# A nanobody against a bacterial cupin

The surface this nanobody covers belongs to a bacterial cupin type-2 domain-containing protein. It consists of two strands joined by a glycine-rich turn, a neighbouring loop with aromatic side chains, and stretches near both ends of the chain. All structures and binding outcomes described here are computed predictions, and none comes from an experiment.

Target sequence: MQTGHLLTPLPPAGPDEALDTLLARGGVRIERIVSFGQASPEGFWYDQAEDEFVVLLSGAATLRFDDGREVQLTPGVWVDIPAHCRHRVEATAAGEPTVWLAVFWPAEAGEAEADQTDRTT

Starting nanobody: DVQLVESGGGLVQAGGSLRLSCAASGFTGPFIYEYWGRQAPGKGREWVSDILISKGEIYYASSVKGRFTISRDNAKNTLYLQMNNLKPEDTALYYCVKIARGGGGSSLVVWGQGTQVTVSS

Here is the predicted structure of the unmutated complex.
């Protein structure tokens, strides 16, 4: 049995987001992500091979999807992001840490649409 | 580009043993989470065993616990699965998955092509 606290302590602010893998088993990963005002670089889009559930625990953020929709995240807002659903972080709060909890798990073969040889190129 | 190559599969009689290997090439950074899955004919993918590298945590599916042992050679970035007391229901394509952090805070998920294990009764 393990226990921990997502909001205390936080890592010190730095030039990059802080990523901690809290648990990984059964093909599932659970990560805490702490942003200190970072956003996705211009032109960058996440296009990940895993399904994701993400919830904001403190701070604030904006996600943008490639169909033009934006999601404003405040504490308690969650988003289900299927594999290969392109998205980016438009903004995170500038004056405070933003803490996210993300859960990733393997996409079903049908979601990948490929023969799932998964030739990452 | 990162590639995973599985080996060590084959035809074996029930009660026998095989040792699977999954070697990574084209990647010099650390992997954070690795696992074996399998897919029997006409069935969905099934998680078998995993290791969370940062914590050294290892888990097994109940169907293989006590018979299979996961391990890795950190210097060679090679994941192993020792399979003992094999049963016909273990017949499947066995594949490895390795996950690393990619650039810009993204995850890099790499899938192997798989190695066939066939257990005859």
């Amino acid at each position: 049995m393990q226990t921990g606290h997502l909001l205390t302590p936080l890592p010190p602010a730095g030039p990059d987001e802080a990523l901690d893998t809290l648990l990984a088993r059964g093909g599932v990963r659970i990560e805490r992500i702490v942003s200190f005002g970072q956003a996705s670089p211009e032109g960058f889009w996440y296009d990940q091979a895993e399904d994701e559930f993400v919830v904001l625990l403190s701070g604030a953020a904006t996600l943008r999807f490639d169909d033009g929709r934006e999601v404003q995240l405040t504490p308690g807002v969650w988003v289900d992001i299927p594999a290969h659903c392109r998205h980016r972080v438009e903004a995170t709060a500038a004056g405070e840490p933003t803490v996210w909890l993300a859960v990733f798990w393997p996409a079903e073969a049908g979601e990948a649409e490929a023969d799932q040889t998964d030739r990452t190129t | 580009d990162v590639q995973l190559v599985e080996s060590g599969g084959g035809l074996v009689q029930a009660g026998g043993s095989l040792r699977l290997s999954c070697a990574a090439s084209g990647f010099t950074g650390p992997f954070i989470y690795e696992y074996w899955g399998r897919q029997a004919p006409g069935k969905g993918r099934e998680w078998v065993s995993d290791i969370l590298i940062s914590k050294g945590e290892i888990y097994y599916a109940s169907s293989v616990k006590g018979r299979f042992t996961i391990s890795r050679d950190n210097a060679k970035n090679t994941l192993y699965l020792q399979m003992n007391n094999l049963k016909p229901e273990d017949t499947a394509l066995y594949y490895c998955v390795k996950i690393a952090r990619g650039g810009g805070g993204s995850s890099l998920v790499v899938w192997g092509q798989g190695t066939q294990v066939t257990v005859s009764s």

Residues are numbered sequentially along each chain, not by an antibody scheme. Each design is compared with the parent sequence, meaning the best one found up to that point.

## The aromatic loop, the turn and the rim

What happens with glutamine in place of Ser106, in the binder's CDR3?

The design is a better predicted binder and becomes the parent sequence. Serine rests against target Tyr46. Glutamine keeps that contact and also reaches target Asp47, hydrogen bonding to its backbone. The longer polar side chain seems to gain enough to outweigh a hydrogen bond lost between binder Arg101 and target Thr21.

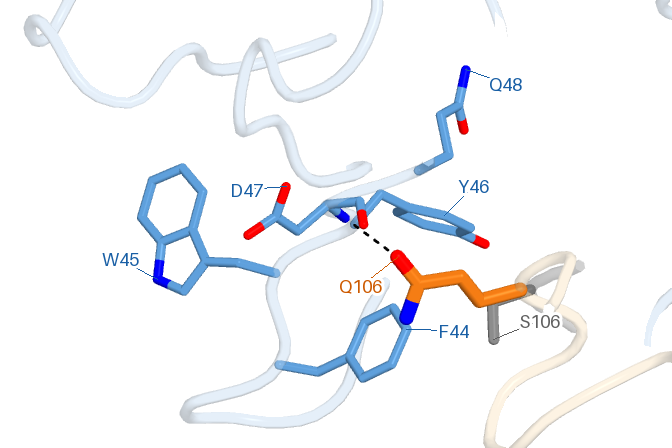
Glutamine (orange) in place of binder Ser106 (gray), with target residues including Tyr46 and Asp47 in blue. Throughout, dashed lines are the polar contacts of just the one model drawn; the text counts only contacts that most of the models share.

How does serine in place of Tyr33, in CDR1, fare?

It makes a far poorer predicted binder, so tyrosine stays. In the parent sequence, Tyr33 lies against target Ala24, Gly27 and Arg29 and hydrogen bonds to the Gly27 backbone. The serine design cannot be placed reliably on the target. Serine keeps a hydroxyl but probably lacks the reach and surface to span the turn.

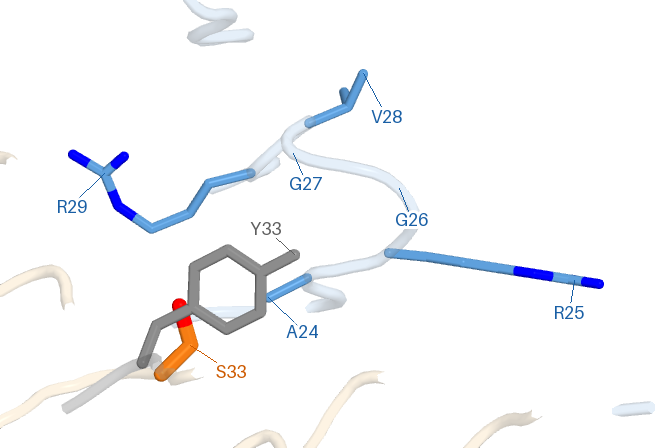
Serine in place of binder Tyr33, beside the target stretch from Ala24 to Arg29.

What about serine in place of Glu57, in CDR2?

Predicted binding is about the same, and the parent sequence is kept. Glutamate hydrogen bonds to target Gln2, whereas serine finds no lasting partner. Hydrogen bonds from binder Lys55 to the target Leu22 backbone and from binder Tyr59 to target Arg25 also disappear. These polar links at the rim appear to add little, perhaps because water can replace them.

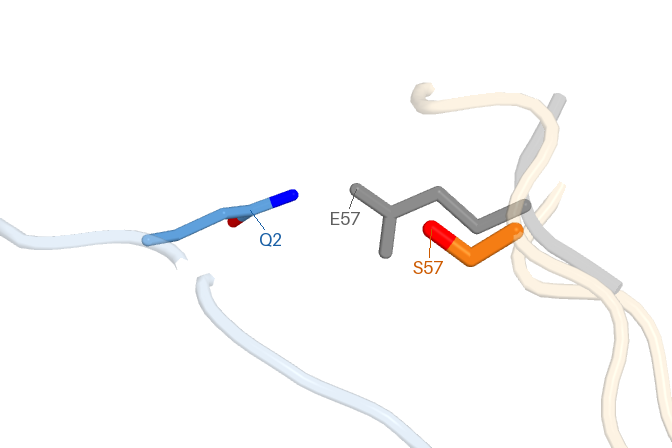
Serine in place of binder Glu57, with target Gln2.

## Around the glycine turn and its strand

What comes of histidine in place of Tyr35, in CDR1, together with leucine in place of Gln106?

The pair gives a much poorer predicted binder and is dropped. Binder Tyr35 normally covers target Gly27, while Gln106 touches target Tyr46 and Asp47. With both replaced, the position of the nanobody is uncertain. Histidine has a smaller ring, and leucine's side chain cannot hydrogen bond to the Asp47 backbone, but this design alone cannot separate their effects.

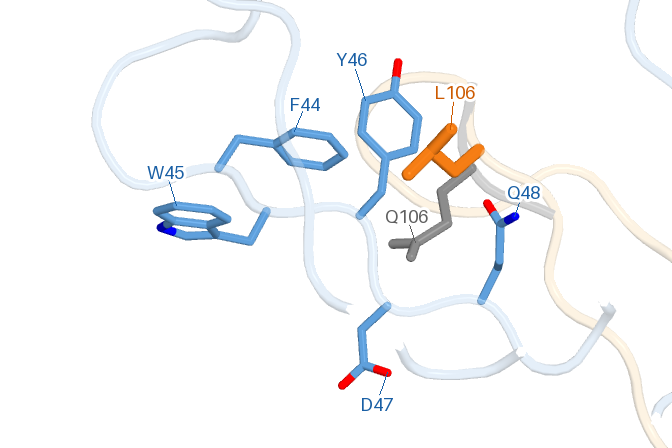
Leucine in place of binder Gln106, laid onto the parent's pose near target Tyr46 and Asp47.

And leucine in place of Tyr33, with glutamine in place of Asp50 in CDR2?

This is also a far poorer predicted binder, and neither change is kept. In the parent sequence, binder Asp50 lies against target Arg25 and hydrogen bonds to the Gly26 backbone, next to where Tyr33 holds target Gly27. No trustworthy complex emerges for the new design. Leucine lacks the ring and hydroxyl, and glutamine is longer than aspartate and uncharged, so either could spoil the fit around the turn.

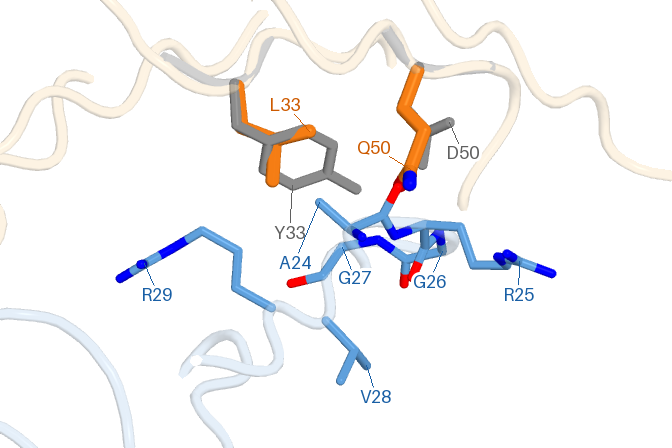
Leucine and glutamine in place of binder Tyr33 and Asp50, overlaid on the parent's pose beside target Ala24 to Arg29.

What does valine in place of Leu52, in CDR2, do?

It yields a much poorer predicted binder, so leucine remains. Leucine touches both Thr21 and Ala24 on the target strand, while valine reaches only Ala24. Binder Asp50 also loses its packing against target Arg25. Both side chains are hydrophobic, which suggests that length and shape matter here: valine is a carbon shorter and branches closer to the backbone.

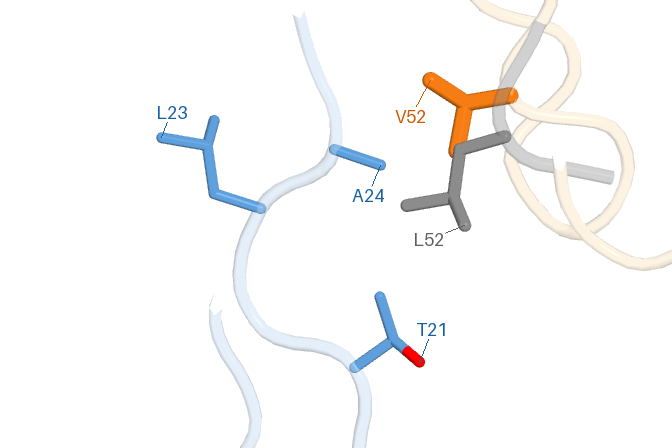
Valine in place of binder Leu52, with target Thr21, Leu23 and Ala24.

How does histidine in place of Tyr35 behave on its own?

The result is a far poorer predicted binder, and it is set aside. Histidine only grazes target Gly27, where tyrosine sits snugly. Binder Arg45 loses its hydrogen bond to the target Ala107 backbone, and binder Gln106 its packing against target Asp47. A new salt bridge between binder Glu57 and target Arg25 does not compensate. Glycine leaves its backbone exposed, which probably suits a broad ring. This change could by itself account for the earlier result with Leu106, so that leucine's effect remains unknown.

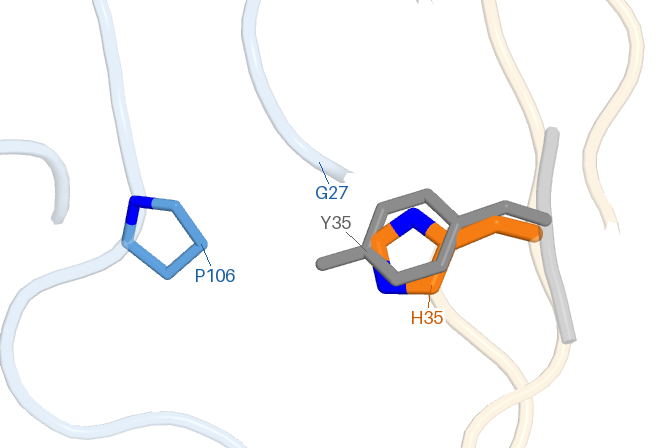
Histidine in place of binder Tyr35, with target Gly27 and Pro106.

What follows from glutamine in place of Leu52 and tyrosine in place of Gln106?

A much poorer predicted binder results, and the parent sequence stands. The original residues contact target Thr21 and Ala24 on the strand and Tyr46 and Asp47 on the loop, but their replacements cannot be positioned with confidence. A polar amide may suit leucine's packing site badly, although the bulky tyrosine could also be responsible.

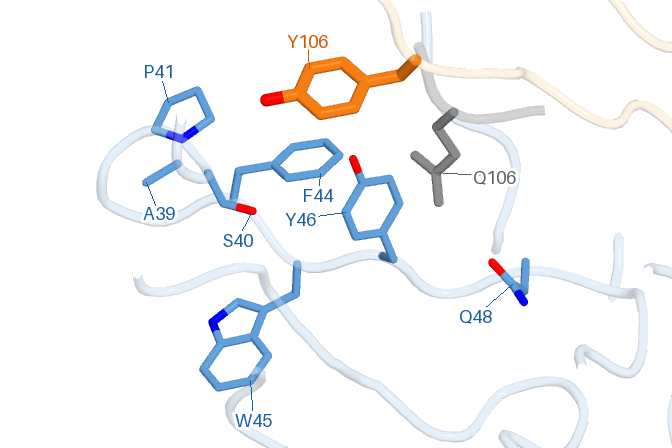
Tyrosine in place of binder Gln106, with target residues including Pro41, Phe44 and Tyr46.

What about phenylalanine in place of Asp50, plus lysine in place of Gly103 in CDR3?

Together they make a far poorer predicted binder and are discarded. Binder Asp50 bonds to the target Gly26 backbone, and Gly103 only brushes target Phe44. The new design has no dependable bound arrangement. Phenylalanine cannot supply aspartate's hydrogen bond and may crowd the turn, while lysine may restrict a loop that glycine keeps flexible.

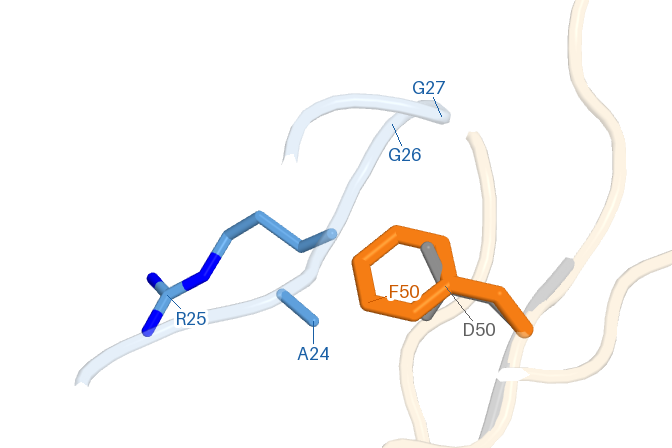
Phenylalanine in place of binder Asp50, set onto the parent's pose beside target Ala24 to Gly27.

How does isoleucine in place of Tyr35 compare?

It is a much poorer predicted binder than the parent sequence, which is retained. Tyrosine's contact with target Gly27 has no clear counterpart, because the modelled complex is unreliable. Taken with the histidine result, this suggests that neither a small ring nor branched hydrophobic bulk replaces tyrosine's large, flat side chain.

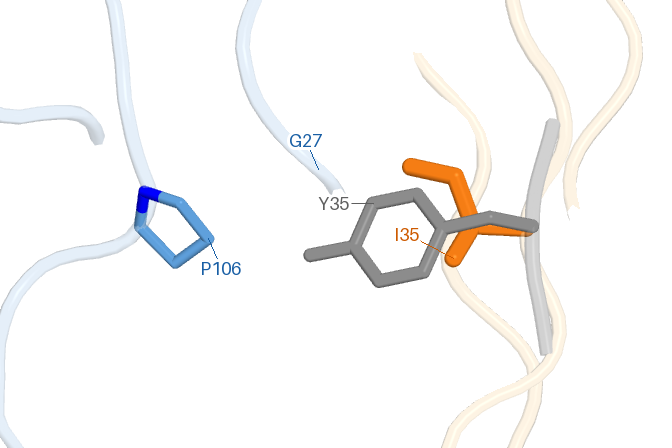
Isoleucine in place of binder Tyr35, superimposed on the parent's pose near target Gly27 and Pro106.

## Along CDR2 and CDR3

What happens with leucine in place of Ile53, in CDR2, and phenylalanine in place of Ala100, in CDR3?

This design is a better predicted binder, and both changes enter the parent sequence. Neither position holds a steady contact with the target, before or after. Binder Arg45 even loses its hydrogen bond to the target Ala107 backbone, and binder Gln106 its packing against target Asp47. The contacts do not explain the gain, and neither change can be credited alone.

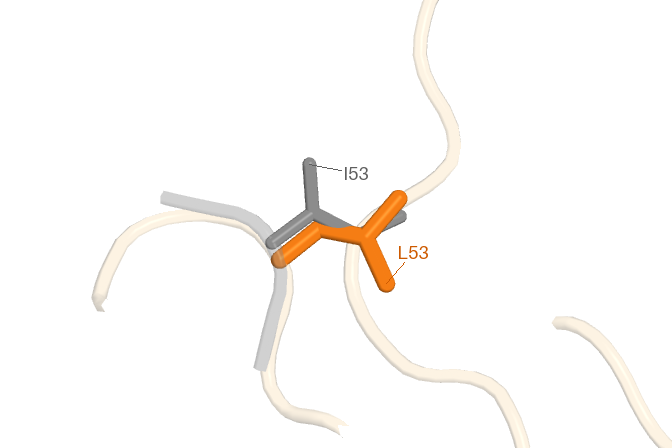
Leucine in place of binder Ile53, with no target residue near enough to be drawn.

What does leucine in place of Val109, in CDR3, do?

Predicted binding is essentially unchanged, so valine stays. Valine touches target Ala49 and Glu50, and leucine touches only Glu50. The site seems to accept either hydrophobic side chain without rewarding extra length.

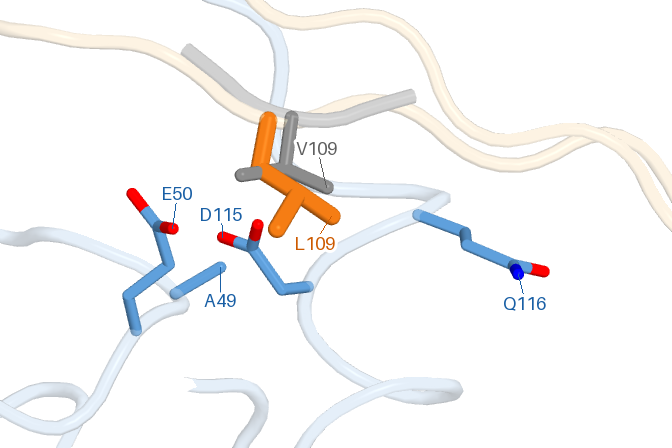
Leucine in place of binder Val109, with target Ala49, Glu50, Asp115 and Gln116.

And serine in place of Glu57, combined with asparagine in place of Ser107 in CDR3?

The design is a comparable predicted binder and is not carried forward. The hydrogen bonds from Glu57 to target Gln2 and from Ser107 to target Arg29 go, and asparagine merely skims target Arg29, Glu31, Glu50 and Phe104. Binder Leu52 gains contact with target Leu23, while binder Lys55 trades its hydrogen bond to target Leu22 for packing. The lost bonds may be minor, or the new packing may offset them.

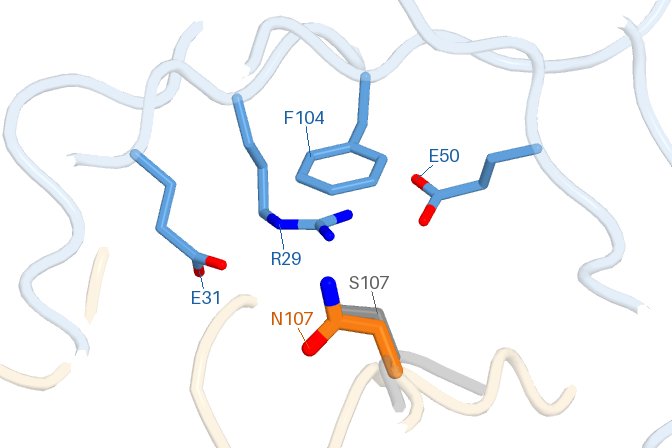
Asparagine in place of binder Ser107, with target Arg29, Glu31, Glu50 and Phe104.

What comes of tryptophan in place of Ser107 and asparagine in place of Val110, both in CDR3?

They give a poorer predicted binder, leaving the parent sequence as it is. Tryptophan exchanges serine's hydrogen bond for packing against target Arg29, Glu31 and Phe104, and position 110 has no stable contact either way. Binder Arg101 moves away from the like charge of target Arg29 but loses its salt bridge to Glu31. Binder Tyr59 loses its hydrogen bond to target Arg25, while binder Lys55 gains one to the target Thr21 backbone. The large ring may disturb this charged patch, though losing Val110 could instead unsettle the nanobody's own loop.

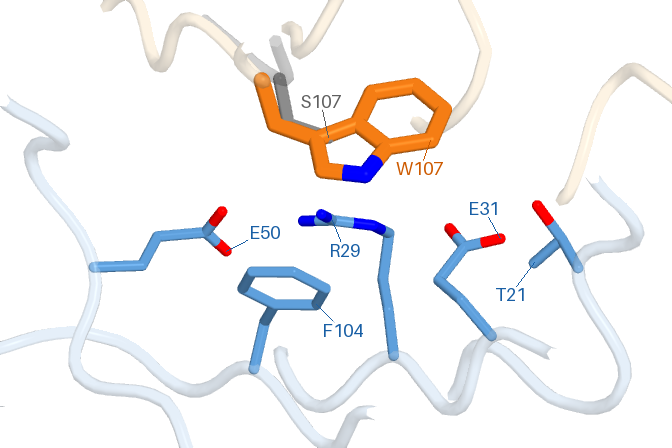
Tryptophan in place of binder Ser107, with target residues including Arg29, Glu31 and Phe104.

How does methionine in place of Asp50 fare?

This change makes a far poorer predicted binder and is rejected. Aspartate fits against target Arg25 and bonds to the Gly26 backbone, whereas the methionine design settles into no convincing complex. The turn probably favors a short hydrogen-bond acceptor here, perhaps helped by a negative charge near the arginine. That reading also fits the designs carrying glutamine or phenylalanine at this position.

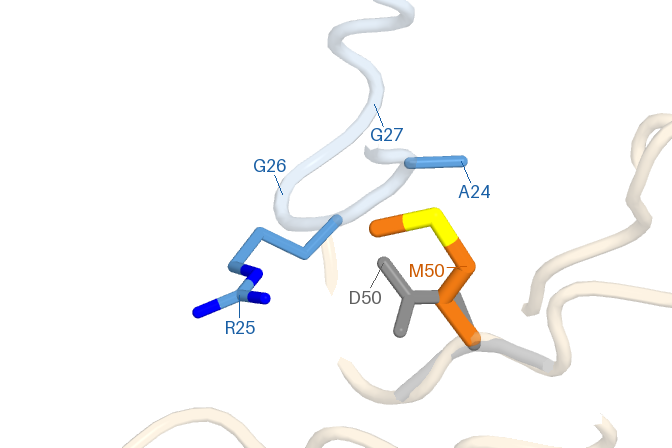
Methionine in place of binder Asp50, laid onto the parent's pose beside target Ala24 to Gly27.

What happens with tyrosine in place of Gly104, in CDR3?

The outcome is a better predicted binder, which becomes the parent sequence. Glycine scarcely meets target Tyr46. Tyrosine lies against target Pro41 and Phe44, and its backbone hydrogen bonds to Tyr46. Aromatic rings pack well against proline and other rings, and this added surface plausibly outweighs the hydrogen bond that binder Gln106 loses to the target Asp47 backbone.

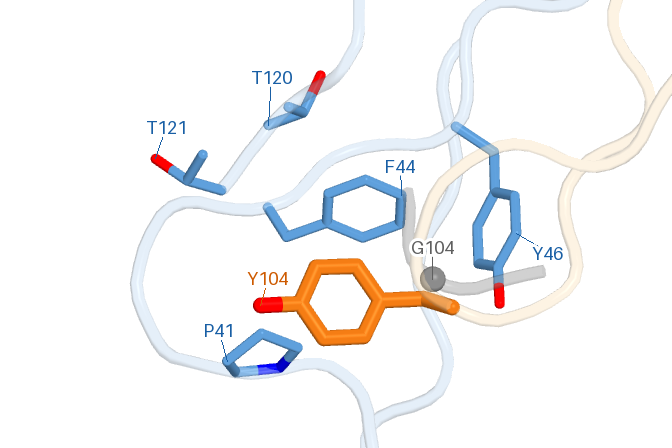
Tyrosine in place of binder Gly104, with target residues including Pro41, Phe44 and Tyr46.

## The whole interface

The best design carries Leu53, Phe100, Tyr104 and Gln106. It is a far better predicted binder than the starting nanobody, and its interface is modelled with confidence. In this complex the target's tail also meets the binder, with target Thr117 against Val2 and Phe100, target Asp115 against Leu108 and Val109, and target Ala112 against Trp111.

Final nanobody: DVQLVESGGGLVQAGGSLRLSCAASGFTGPFIYEYWGRQAPGKGREWVSDILLSKGEIYYASSVKGRFTISRDNAKNTLYLQMNNLKPEDTALYYCVKIFRGGYGQSLVVWGQGTQVTVSS

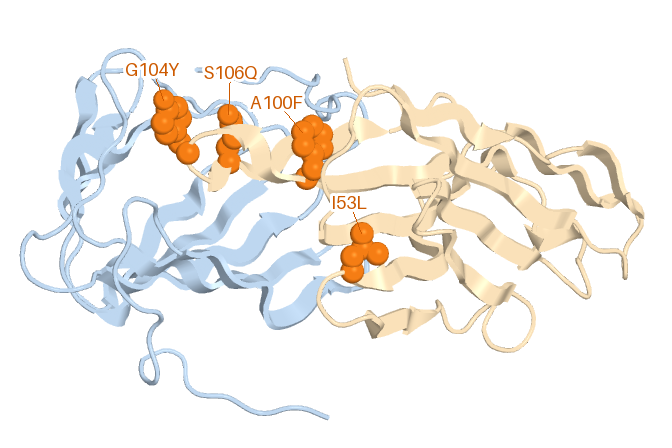
The whole complex, with the target pale blue, the binder pale orange and the side chains that differ from the start as orange spheres.

The predictions favor a binder that closely fits the target's strand and turn from Thr21 to Arg29. That means broad tyrosine rings at binder positions 33 and 35, a short hydrogen-bonding aspartate at 50 and leucine's hydrophobic reach at 52. Against the target's aromatic loop, they favor tyrosine at 104 and the longer polar glutamine at 106. Leu53 and Phe100 are supported only as a pair.

There is some freedom at binder positions 57 and 109, and position 107 tolerates a small polar residue. The predictions argue against shrinking the side chains at 33, 35 or 52, putting a larger hydrophobic residue at 50, or combining tryptophan at 107 with asparagine at 110.